Designing a minibinder for a DUF4406 domain-containing protein from Veillonella

Consider the problem this surface poses. The target is a DUF4406 domain-containing protein from Veillonella, and the site in question is built mostly from helices. Its middle is greasy and fairly flat: Leu59, Ile81, Ala82, Ala85, Tyr86, Ala89 and Leu90 offer carbon and an aromatic ring, but few polar handles. Around that middle sit groups that do carry charge, namely Glu60, Lys78 and Arg84, and to one side lie Tyr51 and Ile52. A binder must cover the greasy part without leaving charged or polar groups stranded.

Target sequence: MICYLSHPYGGDSRNLKRIQVLIAMLHEANPDDLVISPVPMWSELYKVMDYIDGLDMCLELIGTCDKFYLAGDWTQSKGCIAERAYALALGMEIIELEGDGVYD

The starting binder is an 84-residue helical minibinder. Its second helix supplies most of the contacts: Val30, Leu33 and Leu37 reach the target's Ile81, Phe41 covers Leu59, Ala82, Ala85 and Tyr86, and Val45 touches Tyr86, Ala89 and Leu90. Two salt bridges flank them, binder Glu34 with target Arg84 and binder Lys48 with target Glu60. The end of the third helix adds Ala80, Leu82 and Leu83, followed by Gln84, near the target's Tyr51, Ile52 and Lys78.

Starting binder: SKDEKRLKKADKYRKEAAKLYKKYQKNKTVENLEELLTVLFKSKVILKNIARDLRKAGEYPSDEYYKVEKKYMKLAEKVAKLLQ

Backbone model:
């Protein structure tokens, strides 16, 4: 299945690393799944792109996916909130990942 | 017509989203933002589906479609500013 991963970014390289690790972990858990995130693909493009256009590109990408994964502290990310809302409007199942792999 | 029914539904969601936009402006919670965006995007999905179906049929959107899309886009632009 093609799976969209939604995770906070905010131009933070630590979030980019977390996203890349999560993609690898999700693929390892389900090897037949293709997990994609706009962040590794478009992190440099975002620097020169208008925010509204960047959001629209992410929403188009969500519309091509079969599953929606939600991870990280997404309630603090308006981008994640918007992506989740679009997945809900499409009737997609939301799979929320706990702890982003972090345990105290 | 077929498209008129769907188009009315899309415009109904847009009107509801406009009310939720005002609600969010008064009380800026994650829950209110989620509700606003979900309803707004239900309108967007209907409009995209109409345009896709017309494209597959080799047809052009009606004047009424463009009227509703324009109202949607005006609200969507205001909401997008909230997300920056």
């Amino acid at each position: 299945m093609i799976c969209y991963l939604s995770h906070p970014y905010g131009g933070d390289s630590r979030n980019l690393k977390r996203i890349q690790v999560l993609i690898a972990m999700l693929h390892e858990a389900n090897p037949d799944d293709l997990v994609i995130s706009p962040v590794p693909m478009w992190s440099e493009l975002y620097k020169v792109m208008d925010y509204i256009d960047g959001l629209d590109m992410c929403l188009e990408l969500i519309g091509t996916c079969d599953k929606f994964y939600l991870a990280g502290d997404w309630t603090q990310s308006k981008g994640c909130i918007a992506e989740r809302a679009y997945a809900l409007a499409l009737g997609m199942e939301i799979i929320e990942l706990e702890g982003d792999g972090v345990y105290d | 017509s077929k498209d008129e029914k769907r188009l009315k539904k899309a415009d109904k969601y847009r009107k509801e989203a406009a009310k939720l936009y005002k609600k969010y402006q008064k009380n800026k919670t994650v829950e209110n933002l989620e509700e606003l965006l979900t309803v707004l995007f239900k309108s967007k999905v209907i409009l995209k589906n109409i345009a896709r179906d017309l494209r597959k049929a080799g047809e052009y959107p009606s004047d009424e479609y463009y009227k509703v899309e324009k109202k949607y886009m005006k609200l969507a632009e205001k909401v997008a500013k909230l997300l920056q």

No one has made or tested any of these proteins; the structures and the effects on binding are all computed. Each candidate below is a change to the running best, which at first is the starting binder.

Q: Begin near the end of the third helix, where binder Leu82 hydrogen-bonds through its backbone to target Lys78. Assuming the L82Q variant were built, would it beat the running best at binding the target?

A: Probably not; the two are predicted to be even, and the running best stays. Gln82 keeps the same backbone hydrogen bond to Lys78. Since the backbone makes this contact, it is reasonable to infer that exchanging a greasy side chain for a polar one matters little here.

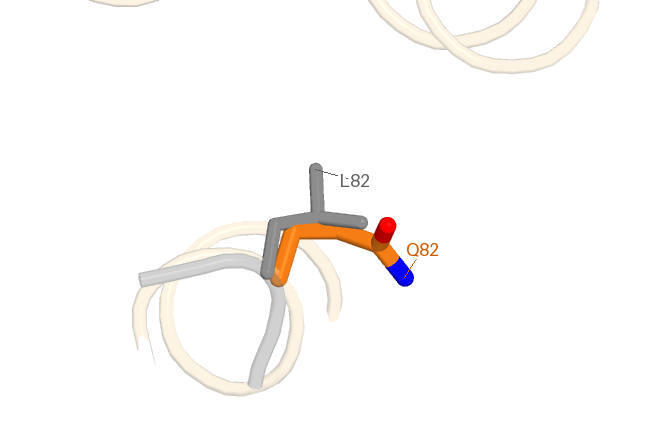
The L82Q substitution, with the old side chain in gray and the new one in orange; no target residue, which would be blue, is close enough to be drawn. Throughout, dashed lines are the polar contacts of just the one model drawn; the text follows the consensus of the predictions, so the two can differ.

Q: Now move to the middle of the second helix. I wonder if you could help me understand the effect of F41M, made together with K42R, on how well the binder recognises the target.

A: Recognition is predicted to look essentially the same, so neither substitution is carried forward. Met41 still touches all four of Phe41's partners: Leu59, Ala82, Ala85 and Tyr86. Next door, Lys42 rests against target Ala89, while Arg42 makes only faint contact with it. Met is also large and greasy, which probably lets it stand in for Phe, though the pairing means we cannot read either change alone.

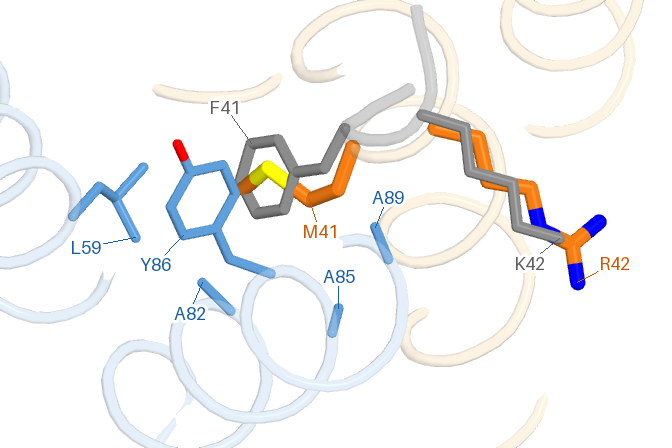
The F41M and K42R substitutions near target residues Leu59, Ala82, Ala85, Tyr86 and Ala89.

Q: Keep the position and change the side chain. Is F41L likely to make the binder stickier toward the target?

A: No, it is likely less sticky, by a plain margin, and Phe41 stays. Leu41 still meets Ala85 and Tyr86 but loses Leu59 and Ala82. Leu is greasy but smaller than Phe, so the likely reason is that it covers less of this patch.

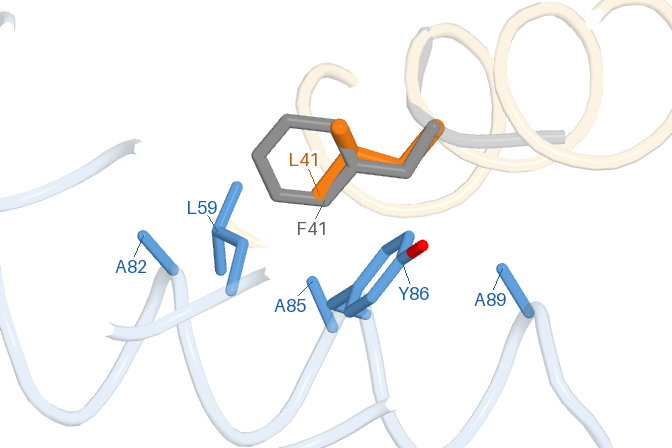
The F41L substitution beside target residues Leu59, Ala82, Ala85, Tyr86 and Ala89.

Q: Return to the third helix, where binder Leu83 lies against target Tyr51 and also hydrogen-bonds to it through its backbone. Does the L83D variant enhance binding of the binder to the target?

A: No, it is predicted to reduce binding, and by a large amount; the running best is unchanged. Asp83 does gain a salt bridge to target Lys78, as opposite charges might suggest. But the contacts with Tyr51 go, and so does the backbone hydrogen bond from neighbouring Leu82 to Lys78. One inference is that a charged group is costly at a spot that a greasy side chain had filled, and that the new salt bridge does not repay the cost.

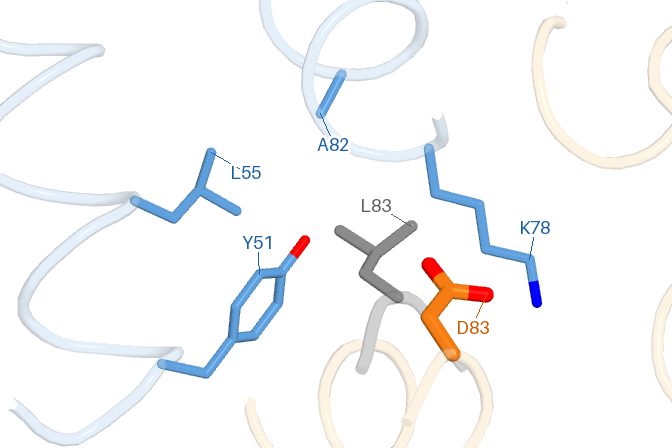
The L83D substitution near target residues Tyr51, Leu55, Lys78 and Ala82.

Q: What if position 41 turns polar? Assuming the F41Q variant were built, would it beat the running best at binding the target?

A: Probably not; it is expected to fall far short, and Phe41 remains. The model finds no reliable placement for Gln41, so there are no new contacts to compare with Phe41's four. Gln is polar and has no ring, which plausibly makes it a poor match for the greasy surface around Leu59 and Ala82.

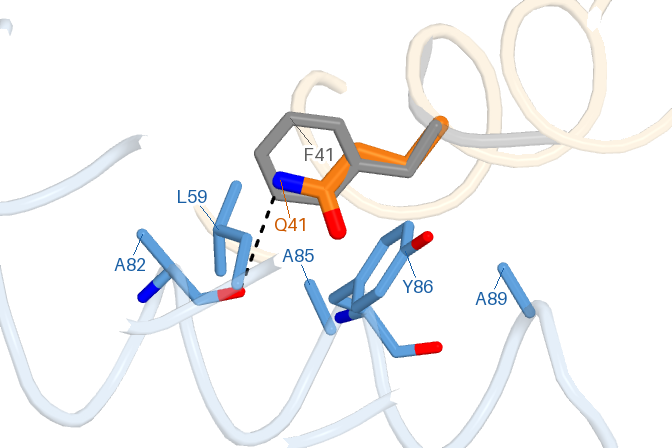
The F41Q substitution, shown with target residues Leu59, Ala82, Ala85, Tyr86 and Ala89.

Q: One turn earlier on the same helix, binder Leu37 touches target Ile81 and Ala82. I wonder if you could help me understand the effect of L37Y on how well the binder recognises the target.

A: Recognition is predicted to suffer badly, and Leu37 is kept. Tyr37 holds on to Ala82 but loses Ile81. Elsewhere, binder Leu33 picks up Lys78 while binder Lys42 lets go of Ala89. Tyr is bulkier than Leu, and it may simply be too large to sit well here.

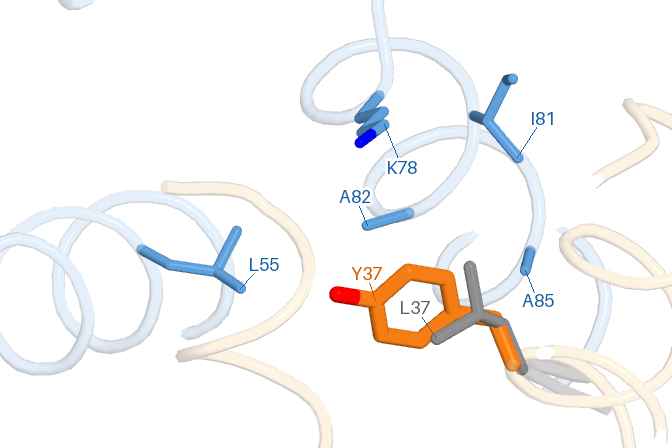
The L37Y substitution near target residues Leu55, Lys78, Ile81, Ala82 and Ala85.

Q: Back to position 41, with a second change far from it. Is F41Y, combined with D3N, likely to make the binder stickier toward the target?

A: Yes, it is likely stickier, and this pair becomes the running best. Tyr41 touches the same four residues as Phe41 did: Leu59, Ala82, Ala85 and Tyr86. Position 3, in a loop near the start of the chain, has no steady contact with the target either before or after. The contacts therefore do not explain the gain, and because the two substitutions arrive together, neither can claim it. What we can say is that Tyr keeps the aromatic ring and that its added hydroxyl is tolerated.

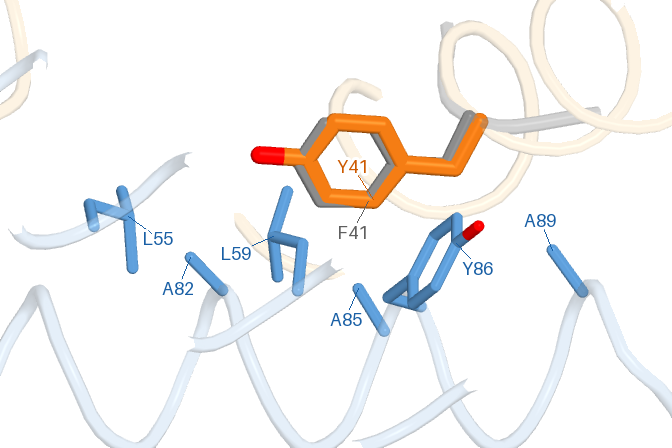
The F41Y substitution beside target residues Leu55, Leu59, Ala82, Ala85, Tyr86 and Ala89.

Q: Position 83 has been given a negative charge; now consider a positive one. Does the L83K variant enhance binding of the binder to the target?

A: No, it is predicted to reduce binding by a large amount, so the running best keeps Leu83. In the present model Leu83 makes only light contact with Tyr51, Leu55, Lys78 and Ala82, whereas Lys83 makes firmer contact with Tyr51 and Lys78. More contact does not mean a better fit: Lys83 and target Lys78 are both positive, and their repulsion is a likely part of the penalty.

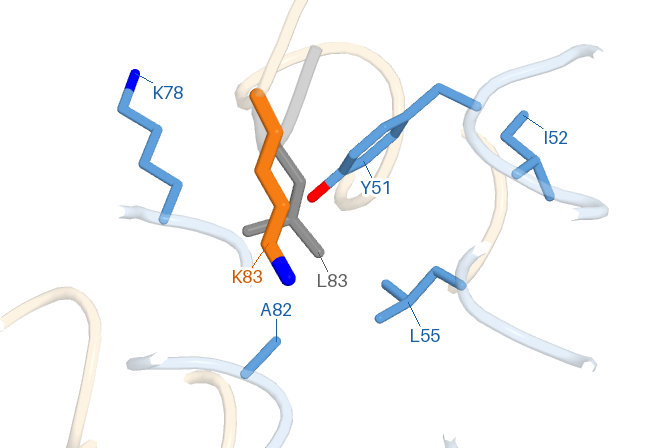
The L83K substitution near target residues Tyr51, Ile52, Leu55, Lys78 and Ala82.

Q: Binder Glu34, on the second helix, forms a salt bridge with target Arg84 and also touches Trp74. Assuming the E34S variant were built, would it beat the running best at binding the target?

A: Most likely, yes, and Ser34 joins Asn3 and Tyr41 in the new running best. The salt bridge is replaced by a hydrogen bond to the same Arg84, and the contact with Trp74 goes. Binder Val30 gains Thr75, while Val45 loses Ala89. This is a single substitution, so the predicted gain belongs to it. A small, neutral side chain that still bonds to Arg84 may avoid the cost of partly burying a charge, but that is only an inference.

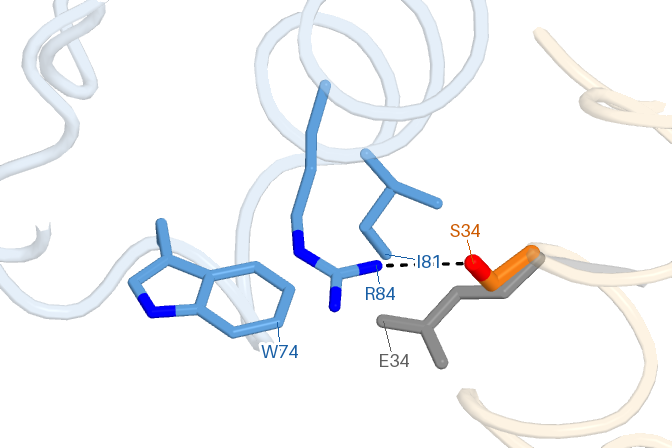
The E34S substitution near target residues Trp74, Ile81 and Arg84.

Q: Another aromatic can be tried at position 37, this time with a change at the final residue. I wonder if you could help me understand the effect of L37F with Q84M on how well the binder recognises the target.

A: Recognition is predicted to suffer, plainly though not drastically, and neither substitution is kept. Phe37 keeps Ala82 but loses Ile81, just as Tyr37 did. Met84 still touches Ile52, as Gln84 does. Binder Leu33 gains Lys78, Leu83 gains Tyr51 and Lys78, and Val45 loses Tyr86. The bulk of Phe37 is a plausible cause, but with two changes made at once it cannot be singled out.

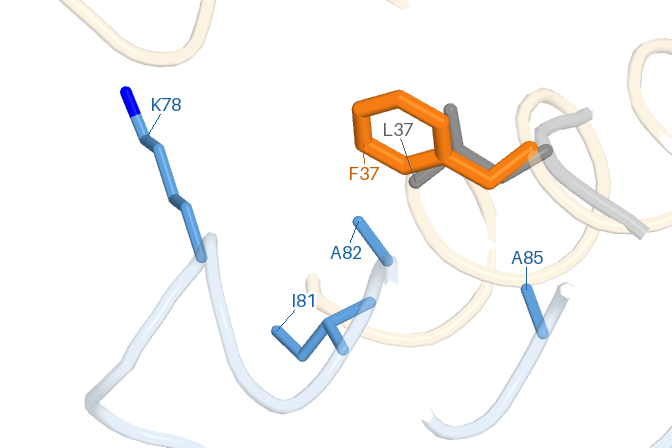
The L37F substitution near target residues Lys78, Ile81, Ala82 and Ala85.

Q: Suppose the side chain at position 82 is cut almost to nothing. Is L82A likely to make the binder stickier toward the target?

A: No, its stickiness is likely unchanged, and Leu82 stays. The backbone hydrogen bond to Lys78 fades to a faint contact, and Gln84 loses Ile52. In return, Val45 touches Ala89, and Leu83 touches Tyr51 and Lys78. These gains may offset the losses. As with Gln82, the size and greasiness of this side chain seem to count for little.

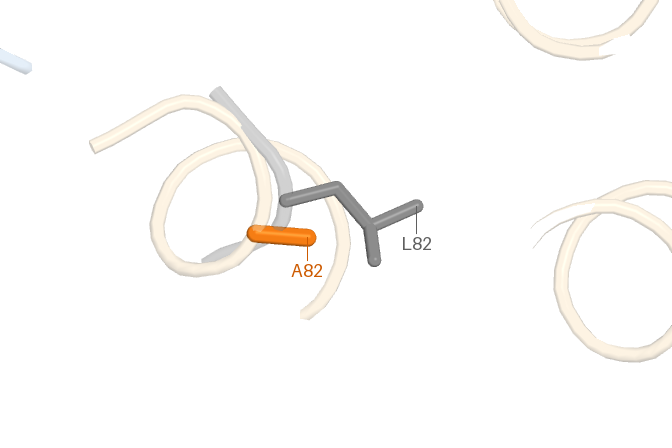
The L82A substitution; no target residue is close enough to be drawn.

Q: Now take two neighbours on the second helix, Tyr41 and Lys44, both of which touch target Tyr86. Does the variant with Y41L and K44I enhance binding of the binder to the target?

A: No, it is predicted to reduce binding by a large amount, and the running best stands. Leu41 keeps Leu59, Ala85 and Tyr86 but loses Ala82, while Ile44 gives up Tyr86 for a faint touch on Leu59. The whole binder also shifts: Val30 loses Thr75, and both Leu33 and Leu37 lose Ile81. New contacts appear, including a salt bridge from Lys48 to Asp56, but they do not rescue the prediction. Losing the ring at 41 probably hurts, though its share cannot be separated from that of K44I.

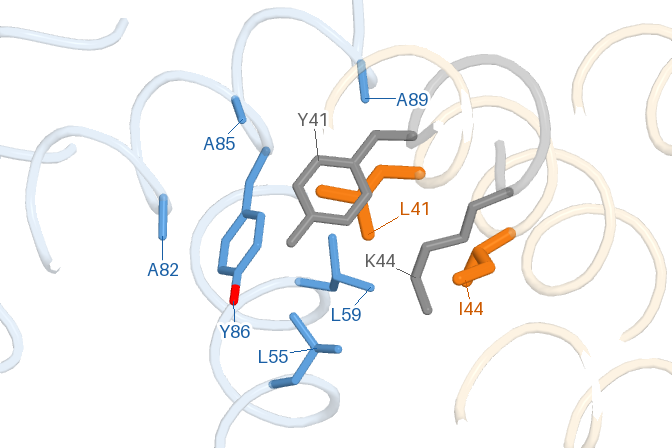
The Y41L and K44I substitutions near target residues Leu55, Leu59, Ala82, Ala85, Tyr86 and Ala89.

Q: Position 83 has seen two charges; what about a large greasy ring? Assuming the L83F variant were built, would it beat the running best at binding the target?

A: Probably not; they are predicted to be even, and Leu83 is retained. Phe83 makes fuller contact with Tyr51, Ile52, Leu55, Lys78 and Ala82, all of which Leu83 only grazes. Binder Leu33 also gains Lys78, while Gln84 loses Ile52. Phe, like Leu, is uncharged and greasy, which probably explains why it is tolerated; why the added contact brings no gain is not clear from the model.

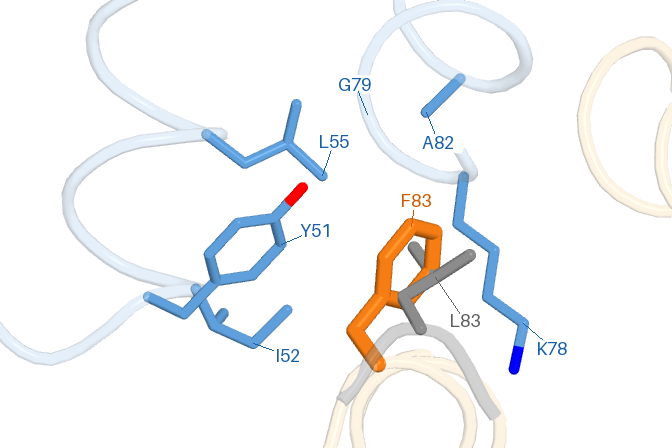
The L83F substitution near target residues Tyr51, Ile52, Leu55, Lys78, Gly79 and Ala82.

Q: The running best has changed since Lys was placed at position 83, for it now carries Ser34. I wonder if you could help me understand the effect of L83K in this new setting on how well the binder recognises the target.

A: Recognition is again predicted to suffer badly, and Leu83 remains. Here the backbone of Lys83 hydrogen-bonds to target Lys78, but Leu82 loses its own backbone bond to that residue, and Gln84 loses Ile52. A second positive charge close to Lys78 remains the likeliest objection.

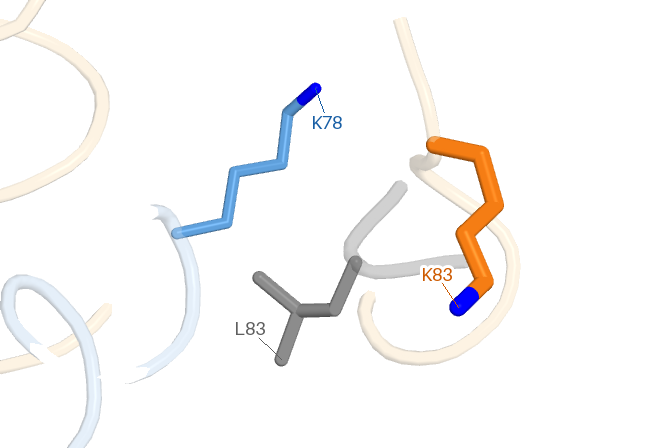
The L83K substitution near target residue Lys78, with the old binder laid onto the new pose.

Q: Consider a residue that helices rarely welcome in their middle. Is Y41P, together with L82M, likely to make the binder stickier toward the target?

A: No, it is likely far less sticky, and neither substitution is adopted. The model cannot place Pro41 or Met82 with confidence, so the contacts of Tyr41 and the backbone bond of Leu82 have no dependable replacement. Proline tends to disrupt helices and lacks an aromatic ring, so it is the natural suspect, but the pairing leaves that unproven.

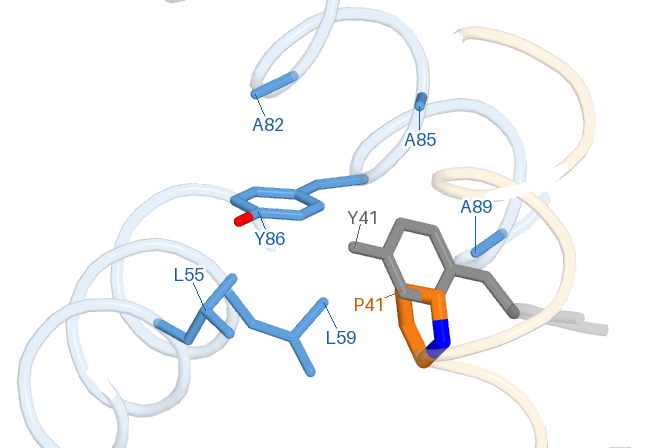
The Y41P substitution near target residues Leu55, Leu59, Ala82, Ala85, Tyr86 and Ala89.

Q: Suppose two adjacent positions on the second helix become more polar. Does the variant with L37K and T38N enhance binding of the binder to the target?

A: No, it is predicted to reduce binding by a large amount, and the running best holds. Leu37 had touched Ile81 and Ala82, and Thr38 had lightly brushed Ala85, Leu88 and Ala89; neither replacement settles into a trustworthy position. A positive charge facing Ile81 and Ala82 is a poor chemical match and may be the main fault, though T38N is not tested separately.

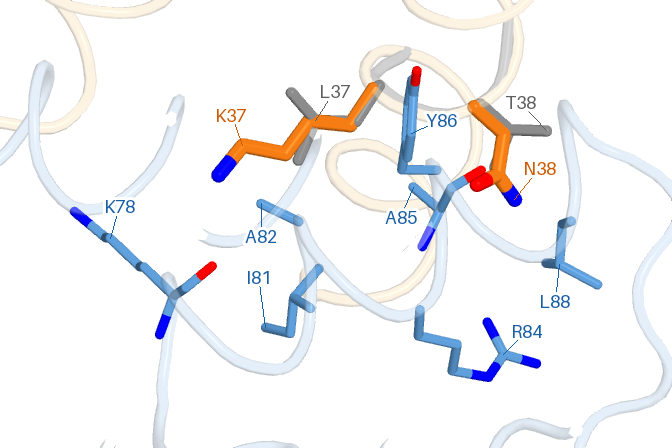
The L37K and T38N substitutions, laid onto the earlier design's pose, near target residues Lys78, Ile81, Ala82, Arg84, Ala85, Tyr86 and Leu88.

Q: Finally, look at a third-helix residue that does not steadily touch the target. Assuming the V68I variant were built, would it beat the running best at binding the target?

A: Probably not; they are expected to be even, and Val68 stays. Neither Val68 nor Ile68 has a steady contact with the target. The two side chains are both greasy and similar in size, so little change is unsurprising.

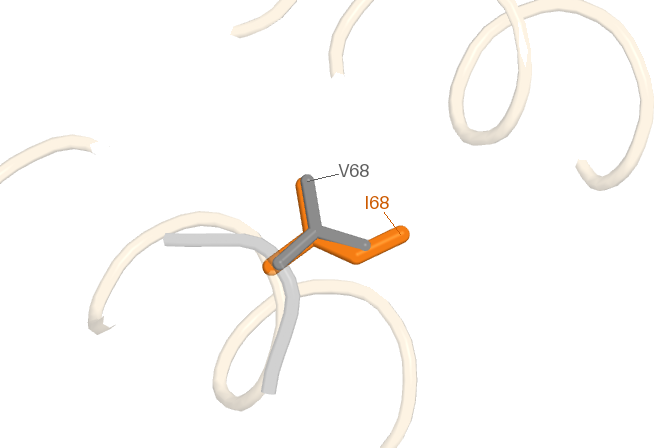
The V68I substitution; no target residue is close enough to be drawn.

The overall best is therefore the starting binder with D3N, F41Y and E34S, and it is predicted to bind far better than the start.

Final binder: SKNEKRLKKADKYRKEAAKLYKKYQKNKTVENLSELLTVLYKSKVILKNIARDLRKAGEYPSDEYYKVEKKYMKLAEKVAKLLQ

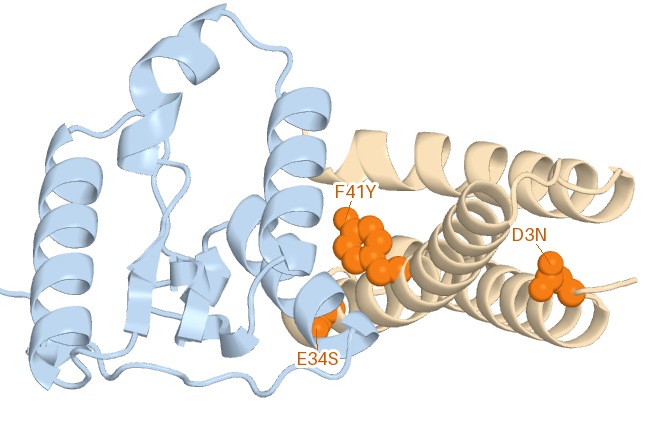
The whole final complex, with the target in pale blue, the binder in pale orange, and the side chains that differ from the start as orange spheres.

So what does this target want from a binder? The predictions favor a second helix that carries most of the interface. At position 41, facing Leu59, Ala82, Ala85 and Tyr86, they favor a large aromatic: Tyr is in the best design, though its gain came with D3N, and Phe also serves. Met appears acceptable alongside K42R, Leu is weaker, and Gln is to be avoided. At position 37, against Ile81 and Ala82, Leu is the best choice seen; Tyr does badly, and Phe and Lys do poorly in pairs. At position 34, Ser bonding to Arg84 is favored over Glu, a reminder that a salt bridge is not always the better bargain.

At the end of the third helix, position 83 should stay greasy, as Leu or Phe, and avoid either charge, even where Asp can pair with Lys78. Position 82 is forgiving: Gln and Ala do as well as Leu. Contacts held throughout by the running best, such as Lys48 with Glu60 and Ala80 with Ile52, are sensible to keep, though no candidate tests them directly. Above all, the predictions favor matching the greasy centre with well-sized greasy or aromatic side chains, and judging a new contact by what it costs as well as by what it adds.